# Nanobody design against SdhE

The target was FAD assembly factor SdhE from an unclassified Candidatus Pelagibacter.

Target sequence: MNEISILKKKIIYIAQHRGIKEMDILLSEFVKKYLDELTSIELNDLYEFLQHNDNNIFDWYNNKISLPSNSITSRLKNFKI

Starting nanobody, numbered sequentially along the chain: EVQLVESGGGLVQAGGFLRLSCELRGSTFNVPVMAWFRQAPGKEREFVAGMSYRGTAREFVKGRFTISRDNAKSTVYLQMSSLKPEDTAIYFCARAFIWSEIRPDSPDTYWGRGTQVTVSS

Predicted complex (target, then binder):
Amino acid sequence: MNEISILKKKIIYIAQHRGIKEMDILLSEFVKKYLDELTSIELNDLYEFLQHNDNNIFDWYNNKISLPSNSITSRLKNFKI
Amino acid sequence: EVQLVESGGGLVQAGGFLRLSCELRGSTFNVPVMAWFRQAPGKEREFVAGMSYRGTAREFVKGRFTISRDNAKSTVYLQMSSLKPEDTAIYFCARAFIWSEIRPDSPDTYWGRGTQVTVSS
Repeated sequence: MNEISILKKKIIYIAQHRGIKEMDILLSEFVKKYLDELTSIELNDLYEFLQHNDNNIFDWYNNKISLPSNSITSRLKNFKI
Repeated sequence: EVQLVESGGGLVQAGGFLRLSCELRGSTFNVPVMAWFRQAPGKEREFVAGMSYRGTAREFVKGRFTISRDNAKSTVYLQMSSLKPEDTAIYFCARAFIWSEIRPDSPDTYWGRGTQVTVSS
């Protein structure tokens, strides 16, 4: 019921409901590993980043395009399954 | 429980000034987008100004209304200048996690009770 728990649930949901299987796997595993250690700023920045569409996130992850960086983007880009 | 407490409304002459304040109380999440909307009689609630935690502002009444925030006090301000009778409305404070959730039709928007601003000629 608290706001942080609500935000975590929103992040889990959007990470697990991607339209590209590769993004579904990558983002779900990242969230599984790191979600509970993130600060409020990092949680909010992650949620905002996850609003990008799957093609943009995929291309960004593979160094094909740039997206605005924030407190979580370096950790996500370096995350290996 | 999370509450948004608006203050600073009132009756003012055309050409005058007001500063509205909105305090976010009872929140454990301290990085929201906070915004002001207004609703005149017979009209839909419309966006006035908003500000992200990092200080990025969107202001729809350019040149007359300025938004600012004090994150230490969990408070956002709307400085209103050169007020006109058409600015008469109930002014509502709103907050959400991200910009795309700051909307009257979003279930993720938290609303204050509003503060009346009346601008007389």

All structures and binding changes here were predicted by computer, and none was measured.

## CDR1 and its neighbouring loops

Trial 1 changed valine 31 to leucine in the binder's CDR1, where the valine rested against target Asn44. The variant was predicted to roughly match the baseline, the best design so far, and was not kept. Leucine only grazed target Ser40 and Asn44, and binder Thr28 and Phe29 lost their backbone hydrogen bonds to target Glu3. Extra bulk alone seemed to offer little.

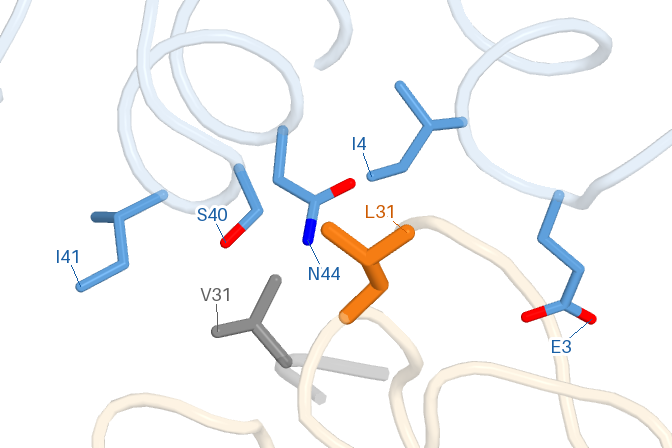
Valine 31 to leucine near target Ser40 and Asn44, with the old side chain gray, the new one orange and target residues blue. Each close-up shows one of several predicted models, with close polar atoms joined by dashes; a bond that most other predictions lack is treated as absent in the text.

Trial 2 paired phenylalanine 29 to methionine in CDR1 with phenylalanine 97 to valine in CDR3. Phe29 had lain against target Glu3, Ile4, Leu7 and Asn44, with a backbone hydrogen bond to Glu3, while Phe97 covered target Glu3, Ile6, Leu7, Lys10 and Tyr47. The pair amounted to a large downgrade in predicted binding. No reliable complex emerged. Removing two rings probably stripped away much nonpolar contact, though the edits' shares could not be separated.

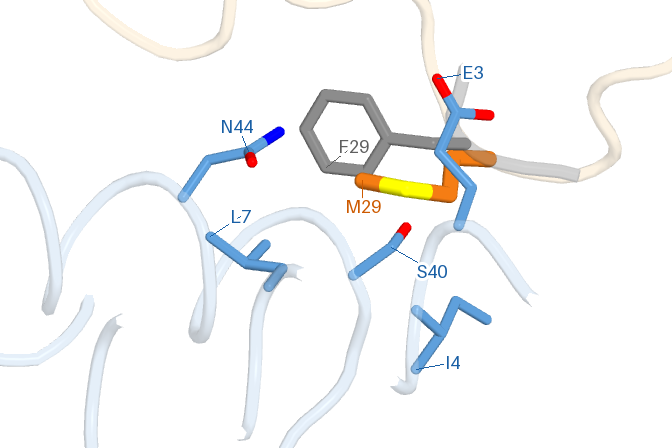
Phenylalanine 29 to methionine near target Glu3, Ile4, Leu7 and Asn44.

Trial 3 changed arginine 54 to aspartate in CDR2, where the arginine formed a salt bridge with target Asp45. Predicted affinity declined from the baseline. Aspartate found no lasting partner, and its negative charge may have been unwelcome near the target's own aspartate.

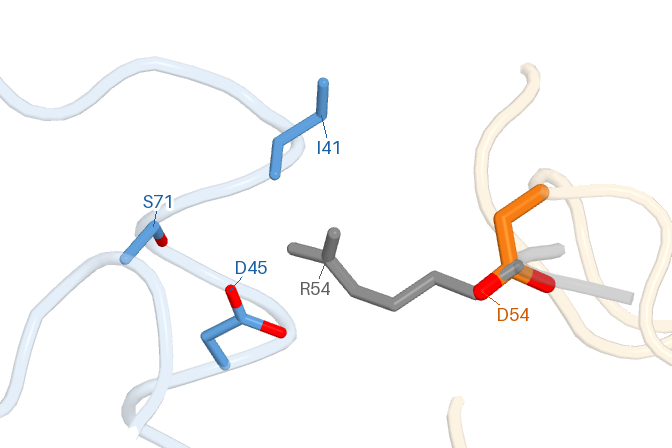
Arginine 54 to aspartate near target Ile41 and Asp45.

Trial 4 combined valine 31 to leucine with proline 32 to phenylalanine in CDR1. The valine touched target Asn44, and the proline had no consistent contact. Introduced into the baseline, the edits produced a gain in predicted binding, and both were carried forward.

Leu31 now lay against target Glu3 and Ile4 and hydrogen-bonded to Asn44 through its backbone, while Phe32 also met Glu3. Binder Tyr53 gained contact with target Asn44 and a hydrogen bond to Asp45, and binder Phe97 gained a backbone hydrogen bond to Asn44. Phe29 let go of target Glu3 and Ile4. Since leucine alone had been neutral, replacing the rigid proline with an aromatic residue probably let the loop settle differently, although Phe32 was never tried without Leu31.

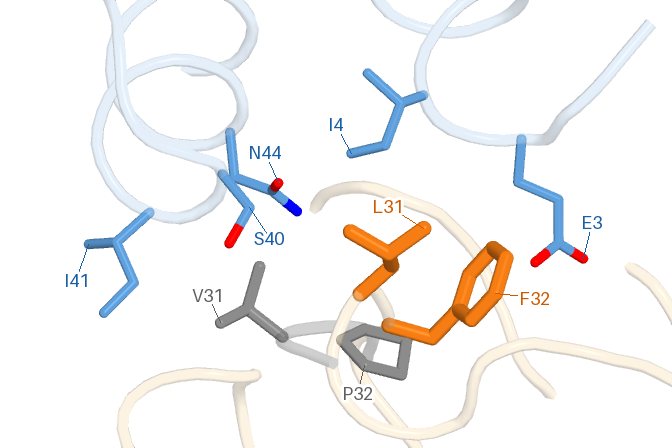
Valine 31 to leucine and proline 32 to phenylalanine near target Glu3, Ile4 and Asn44.

Trial 5 changed arginine 54 to serine, again at the CDR2 residue that paired with target Asp45. What this did to predicted binding was improve it greatly, and the variant became the baseline. Serine made no stable contact, and the only addition was binder Phe97 settling against target Tyr47. These contacts did not explain so large a gain. The salt bridge was evidently dispensable, and a small neutral residue may have avoided both arginine's bulk and aspartate's repulsion.

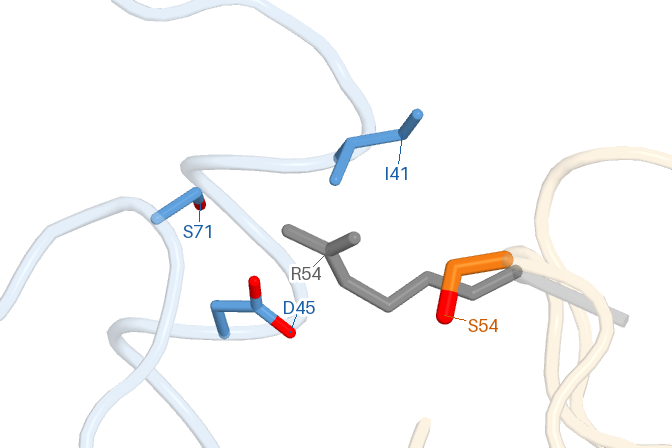
Arginine 54 to serine near target Ile41 and Asp45.

Trial 6 changed leucine 31 to asparagine. The leucine touched target Glu3 and Ile4, with a backbone hydrogen bond to Asn44. The variant was predicted to fall far short of the baseline, and it could not be placed on the target with confidence. Asparagine is close to leucine in size but polar, so it probably made a poor neighbour for target Ile4.

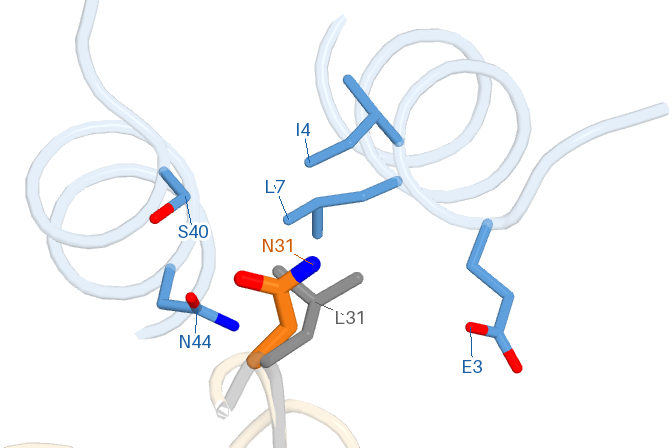
Leucine 31 to asparagine, overlaid on the baseline's pose near target Glu3, Ile4 and Asn44.

Trial 7 combined leucine 31 to valine, at the same contact with target Glu3 and Ile4, with alanine 57 to threonine, at a CDR2 position with no regular target contact. This was a downgrade to predicted binding. Valine kept the backbone bond to Asn44 but reached neither Glu3 nor Ile4, and binder Arg95 lost its salt bridge to Glu3. Thr57 stayed out of contact. The shorter side chain at 31 was the likelier cause, though it was not isolated.

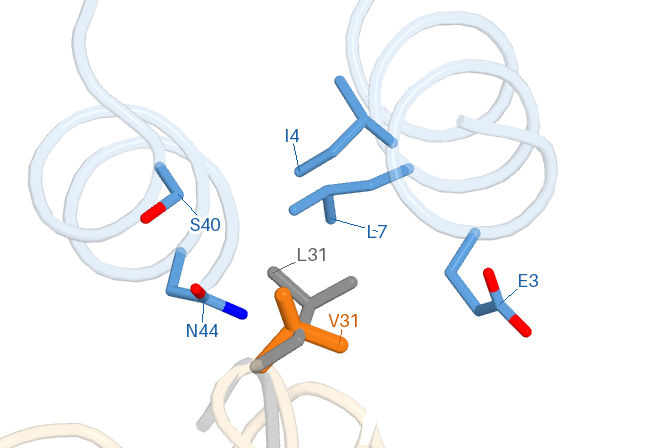
Leucine 31 to valine near target Glu3, Ile4 and Asn44.

## The middle of CDR3

Trial 8 changed phenylalanine 97 to methionine. The ring spanned target Glu3, Ile6, Leu7, Lys10 and Tyr47, and the residue's backbone hydrogen-bonded to Asn44. Predicted affinity dropped steeply. Methionine retained Ile6, Leu7 and the backbone bond but lost the other contacts. Being hydrophobic was apparently not enough, as a narrow, flexible chain could not cover the same area as a flat ring.

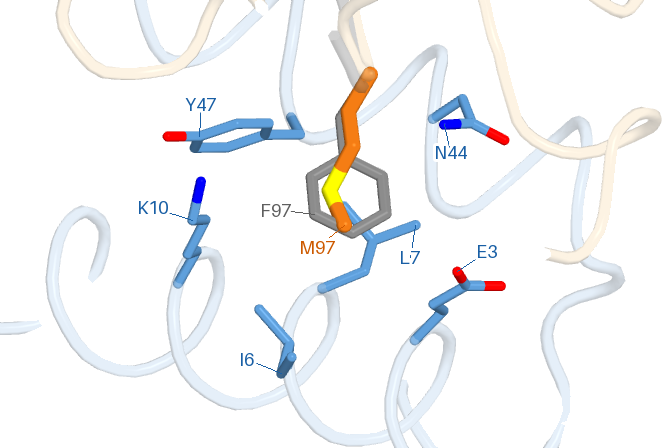
Phenylalanine 97 to methionine near target Ile6, Leu7, Lys10 and Tyr47.

Trial 9 changed serine 100 to asparagine. The serine hydrogen-bonded to target Glu48 through both backbone and side chain, and leaned on Gln51. The edit produced a large loss in predicted binding. Asparagine touched and hydrogen-bonded to Gln51 but gave up both bonds to Glu48. Binder Trp99 gained contact with Glu48, and Tyr53 a hydrogen bond to the backbone of target Asn44, without making up the difference. Serine's short hydroxyl probably had the right reach to grip the carboxylate alongside the backbone.

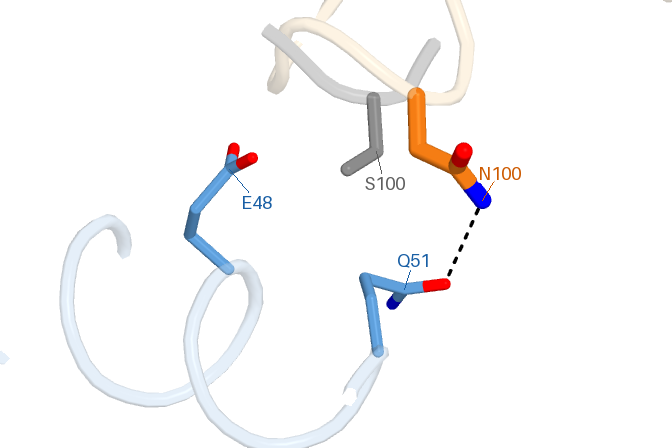
Serine 100 to asparagine near target Glu48 and Gln51.

Trial 10 changed isoleucine 98 to tryptophan, where the isoleucine nestled against target Tyr47, Glu48 and Gln51. The edit sharply reduced modelled binding, and no dependable arrangement of the complex was found. The double ring was probably too big for a spot on the helix that suited a compact, branched side chain.

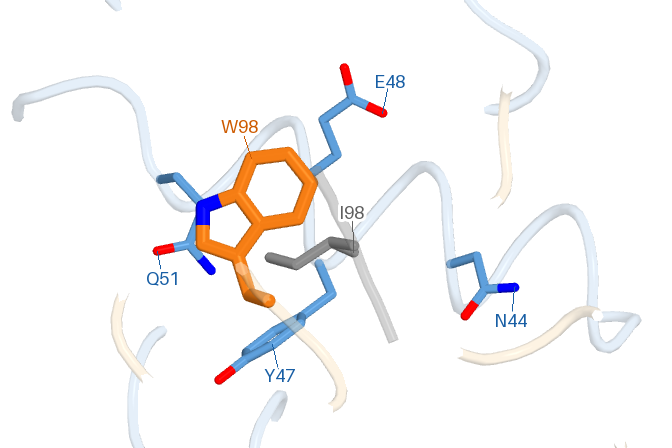
Isoleucine 98 to tryptophan near target Tyr47, Glu48 and Gln51.

Trial 11 changed isoleucine 98 to tyrosine, against the same three target residues. This variant was predicted to underperform the baseline by a wide margin, and its position on the target was also uncertain. Together with the tryptophan result, this suggested that the site had little room for a long, rigid aromatic side chain.

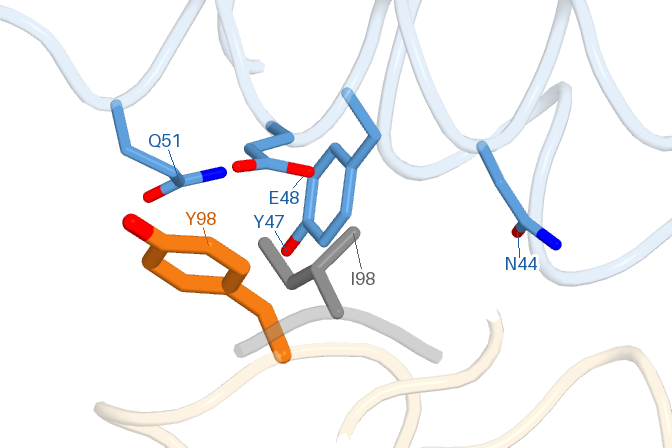
Isoleucine 98 to tyrosine near target Tyr47, Glu48 and Gln51.

Trial 12 changed phenylalanine 97 to serine, replacing the ring that stretched from target Glu3 to Tyr47. It was a major downgrade to predicted binding. The nanobody took up a different pose, in which Ser97 touched target Ile4, hydrogen-bonded to Asn2 and made a backbone hydrogen bond to Lys8. The shift suggested that the ring helped fix where the whole binder sat.

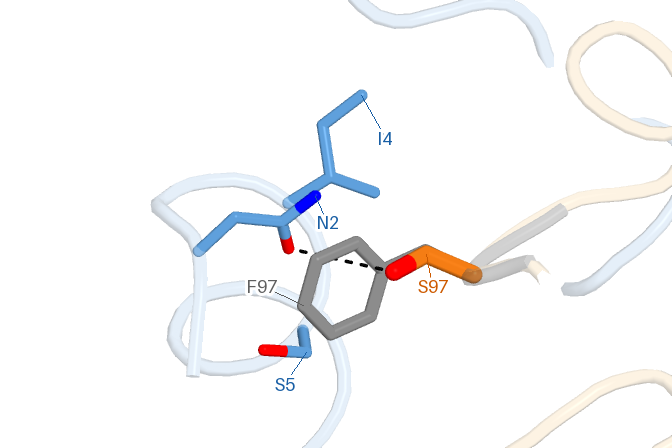
Phenylalanine 97 to serine near target Asn2, Ile4 and Ser5, with the baseline overlaid on the variant's pose.

## The loops around target Glu3 and Asn44

Trial 13 combined serine 27 to glycine in CDR1 with tyrosine 53 to lysine in CDR2. The serine hydrogen-bonded to target Glu3, while the tyrosine lay across target Ile41 and Asn44 and hydrogen-bonded to Asp45. Predicted affinity fell far below the baseline.

Glycine only brushed Glu3. Lysine touched and hydrogen-bonded to Asn44, but it lost Ile41 and formed no salt bridge with Asp45. Binder Leu31 traded target Glu3 for Ser40, and binder Trp99 and Ser100 lost their backbone bonds to target Glu48. The disturbance thus reached all three loops, and either edit could have contributed.

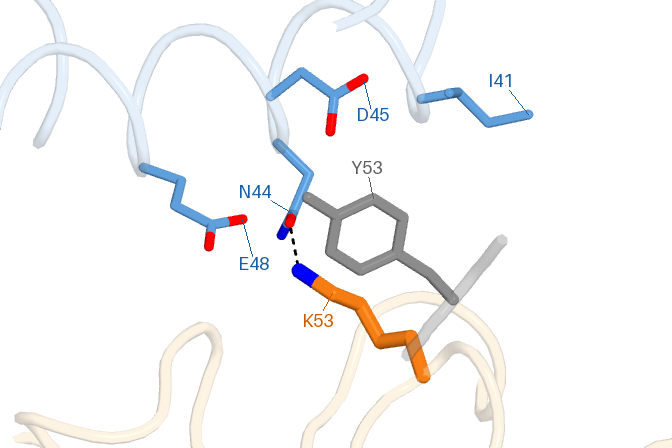
Tyrosine 53 to lysine near target Ile41, Asn44 and Asp45.

Trial 14 changed phenylalanine 97 to proline, at the residue that covered target Ile6, Leu7 and their neighbours and made a backbone bond to Asn44. The edit brought a heavy loss in predicted binding, with no trustworthy model of the complex. Proline lacks both the aromatic surface and a backbone NH, and it may also have bent CDR3 out of shape.

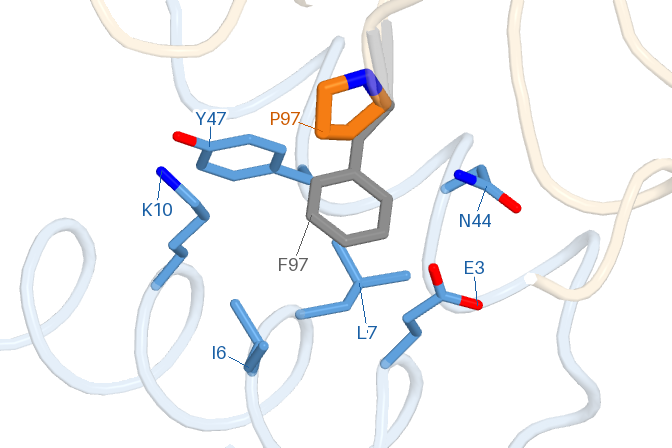
Phenylalanine 97 to proline, overlaid on the baseline's pose near target Ile6, Leu7, Asn44 and Tyr47.

Trial 15 paired arginine 95 to tyrosine with phenylalanine 97 to isoleucine, both in CDR3. The arginine formed a salt bridge with target Glu3, and the phenylalanine touched that residue along with Ile6, Leu7, Lys10 and Tyr47. The pair greatly reduced predicted binding and left the binder's placement unresolved. Losing either the charge or the ring might have been enough.

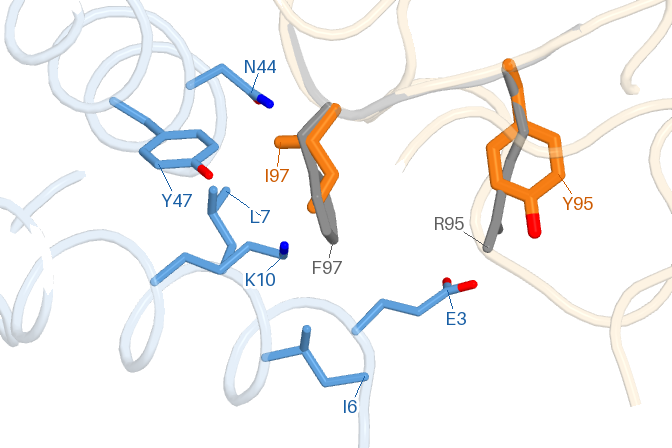
Phenylalanine 97 to isoleucine and arginine 95 to tyrosine, overlaid on the baseline's pose near target Glu3, Leu7 and Tyr47.

Trial 16 changed arginine 95 to glutamine, editing only the salt-bridge partner of target Glu3. The variant stood far behind the baseline in predicted binding. Glutamine held no contact, and binder Thr28 and Leu31 also came away from Glu3, while Phe29 moved onto target Glu3, Ile4 and Leu7. The arginine's charge and length probably held the glutamate where CDR1 could gather around it.

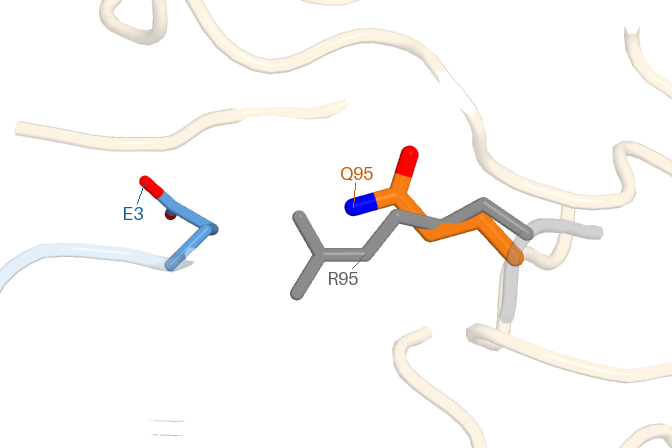
Arginine 95 to glutamine near target Glu3.

Trial 17 combined serine 27 to glycine with phenylalanine 32 to methionine in CDR1. The serine hydrogen-bonded to target Glu3, and the ring rested against the same residue. The result was a severe downgrade to predicted binding. Methionine still touched Glu3, glycine hardly did, and binder Leu31 gained contact with target Ser40. The lost serine hydrogen bond, shared with trial 13, was a plausible cause, but the glycine edit was never tried alone.

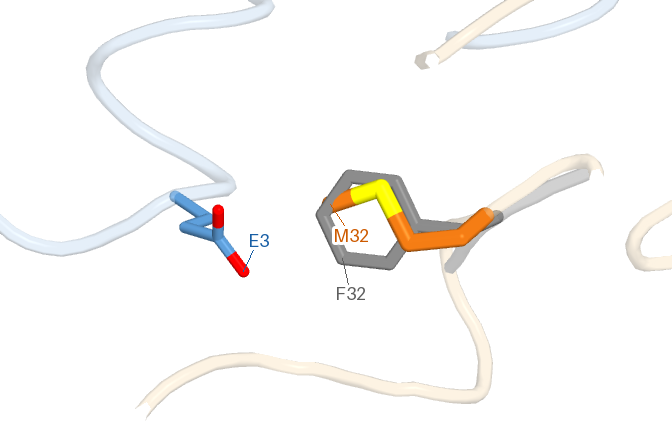
Phenylalanine 32 to methionine near target Glu3.

Trial 18 paired serine 27 to asparagine, at the hydrogen bond to target Glu3, with phenylalanine 97 to tyrosine, at the ring over target Ile6 and Leu7. Predicted affinity declined sharply, and no convincing bound structure was obtained. Both edits were chemically modest. The added hydroxyl may have crowded a snug site, or asparagine may have fitted Glu3 poorly, but there were no contacts to distinguish these explanations.

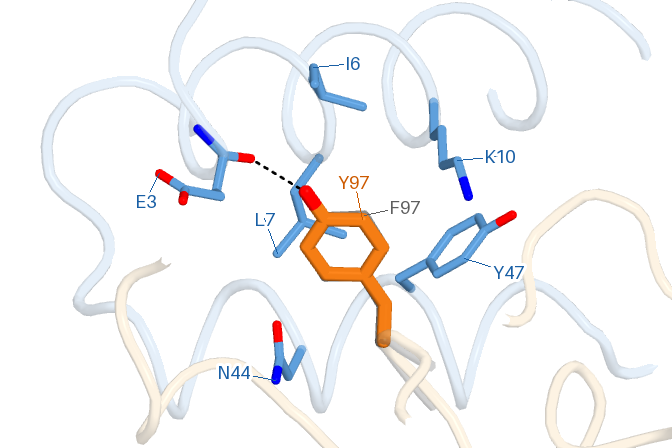
Phenylalanine 97 to tyrosine near target Ile6, Leu7, Lys10 and Tyr47.

Trial 19 combined leucine 31 to phenylalanine in CDR1 with aspartate 108 to leucine in CDR3. Leu31 touched target Glu3 and Ile4 and made a backbone bond to Asn44, while Asp108 formed a salt bridge with target Lys10. The edits produced a large loss in predicted binding.

Phe31 kept the leucine's contacts and added target Ser40, but Leu108 merely skimmed Lys10. The salt bridges from binder Glu101 to Lys10 and from Arg95 to Glu3 also disappeared, as did the side-chain hydrogen bond from Thr28 to Glu3. The broken charge pairs probably outweighed the added contact, although neither edit was isolated.

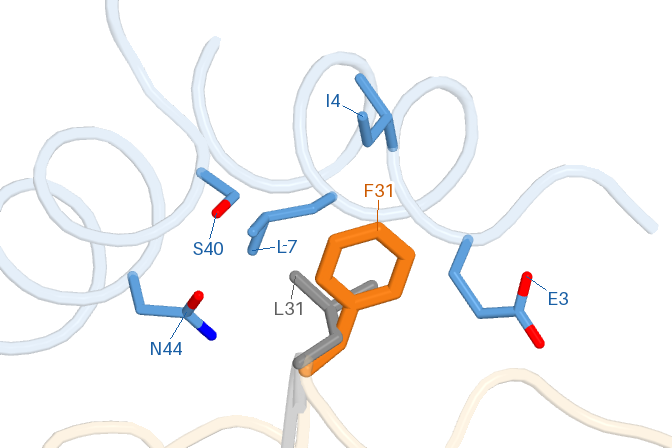
Leucine 31 to phenylalanine near target Glu3, Ile4, Ser40 and Asn44.

## The interface as a whole

The best design overall came from trial 5 and carried valine 31 to leucine, proline 32 to phenylalanine and arginine 54 to serine. It was predicted to bind far better than the starting nanobody, with a confidently modelled interface.

Final sequence: EVQLVESGGGLVQAGGFLRLSCELRGSTFNLFVMAWFRQAPGKEREFVAGMSYSGTAREFVKGRFTISRDNAKSTVYLQMSSLKPEDTAIYFCARAFIWSEIRPDSPDTYWGRGTQVTVSS

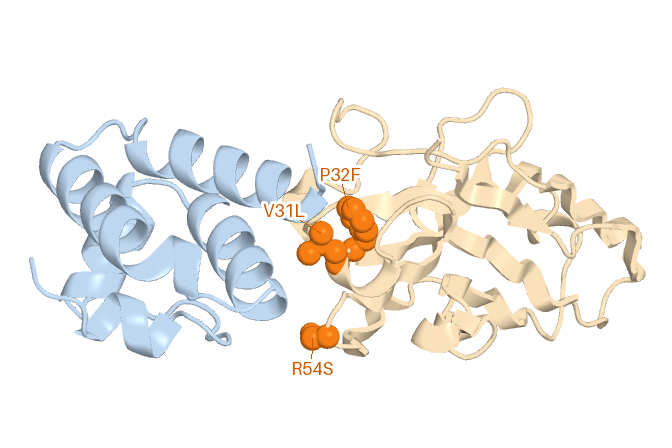
The whole final complex, with the target pale blue, the binder pale orange and the side chains that differ from the start as orange spheres.

The predictions favored a binder that bridged two helical stretches of the target, Glu3 to Lys10 and Ser40 to Gln51, with closely fitted hydrophobic side chains. Binder Phe97 was central, lying over target Ile6, Leu7 and Tyr47, and every variant that replaced it fared far worse. Beside it, position 98 suited a compact isoleucine. In CDR1, Leu31 and Phe32 worked as a pair against target Glu3 and Ile4.

Around this core, the predictions favored arginine at 95 to pair with target Glu3 and serine at 100 to grip target Glu48. The best design also had Ser27 and Thr28 hydrogen-bonding to Glu3, the acidic Glu101 and Asp108 flanking target Lys10, and Tyr53 across target Ile41, Asn44 and Asp45, though none of these was edited alone. Position 54 did best with a small, neutral serine, even at the cost of a salt bridge.

The predictions argued against losing the ring at 97 or the charge at 95, and against large aromatics at 98, a polar residue at 31, a longer side chain at 100 or an acidic residue facing target Asp45.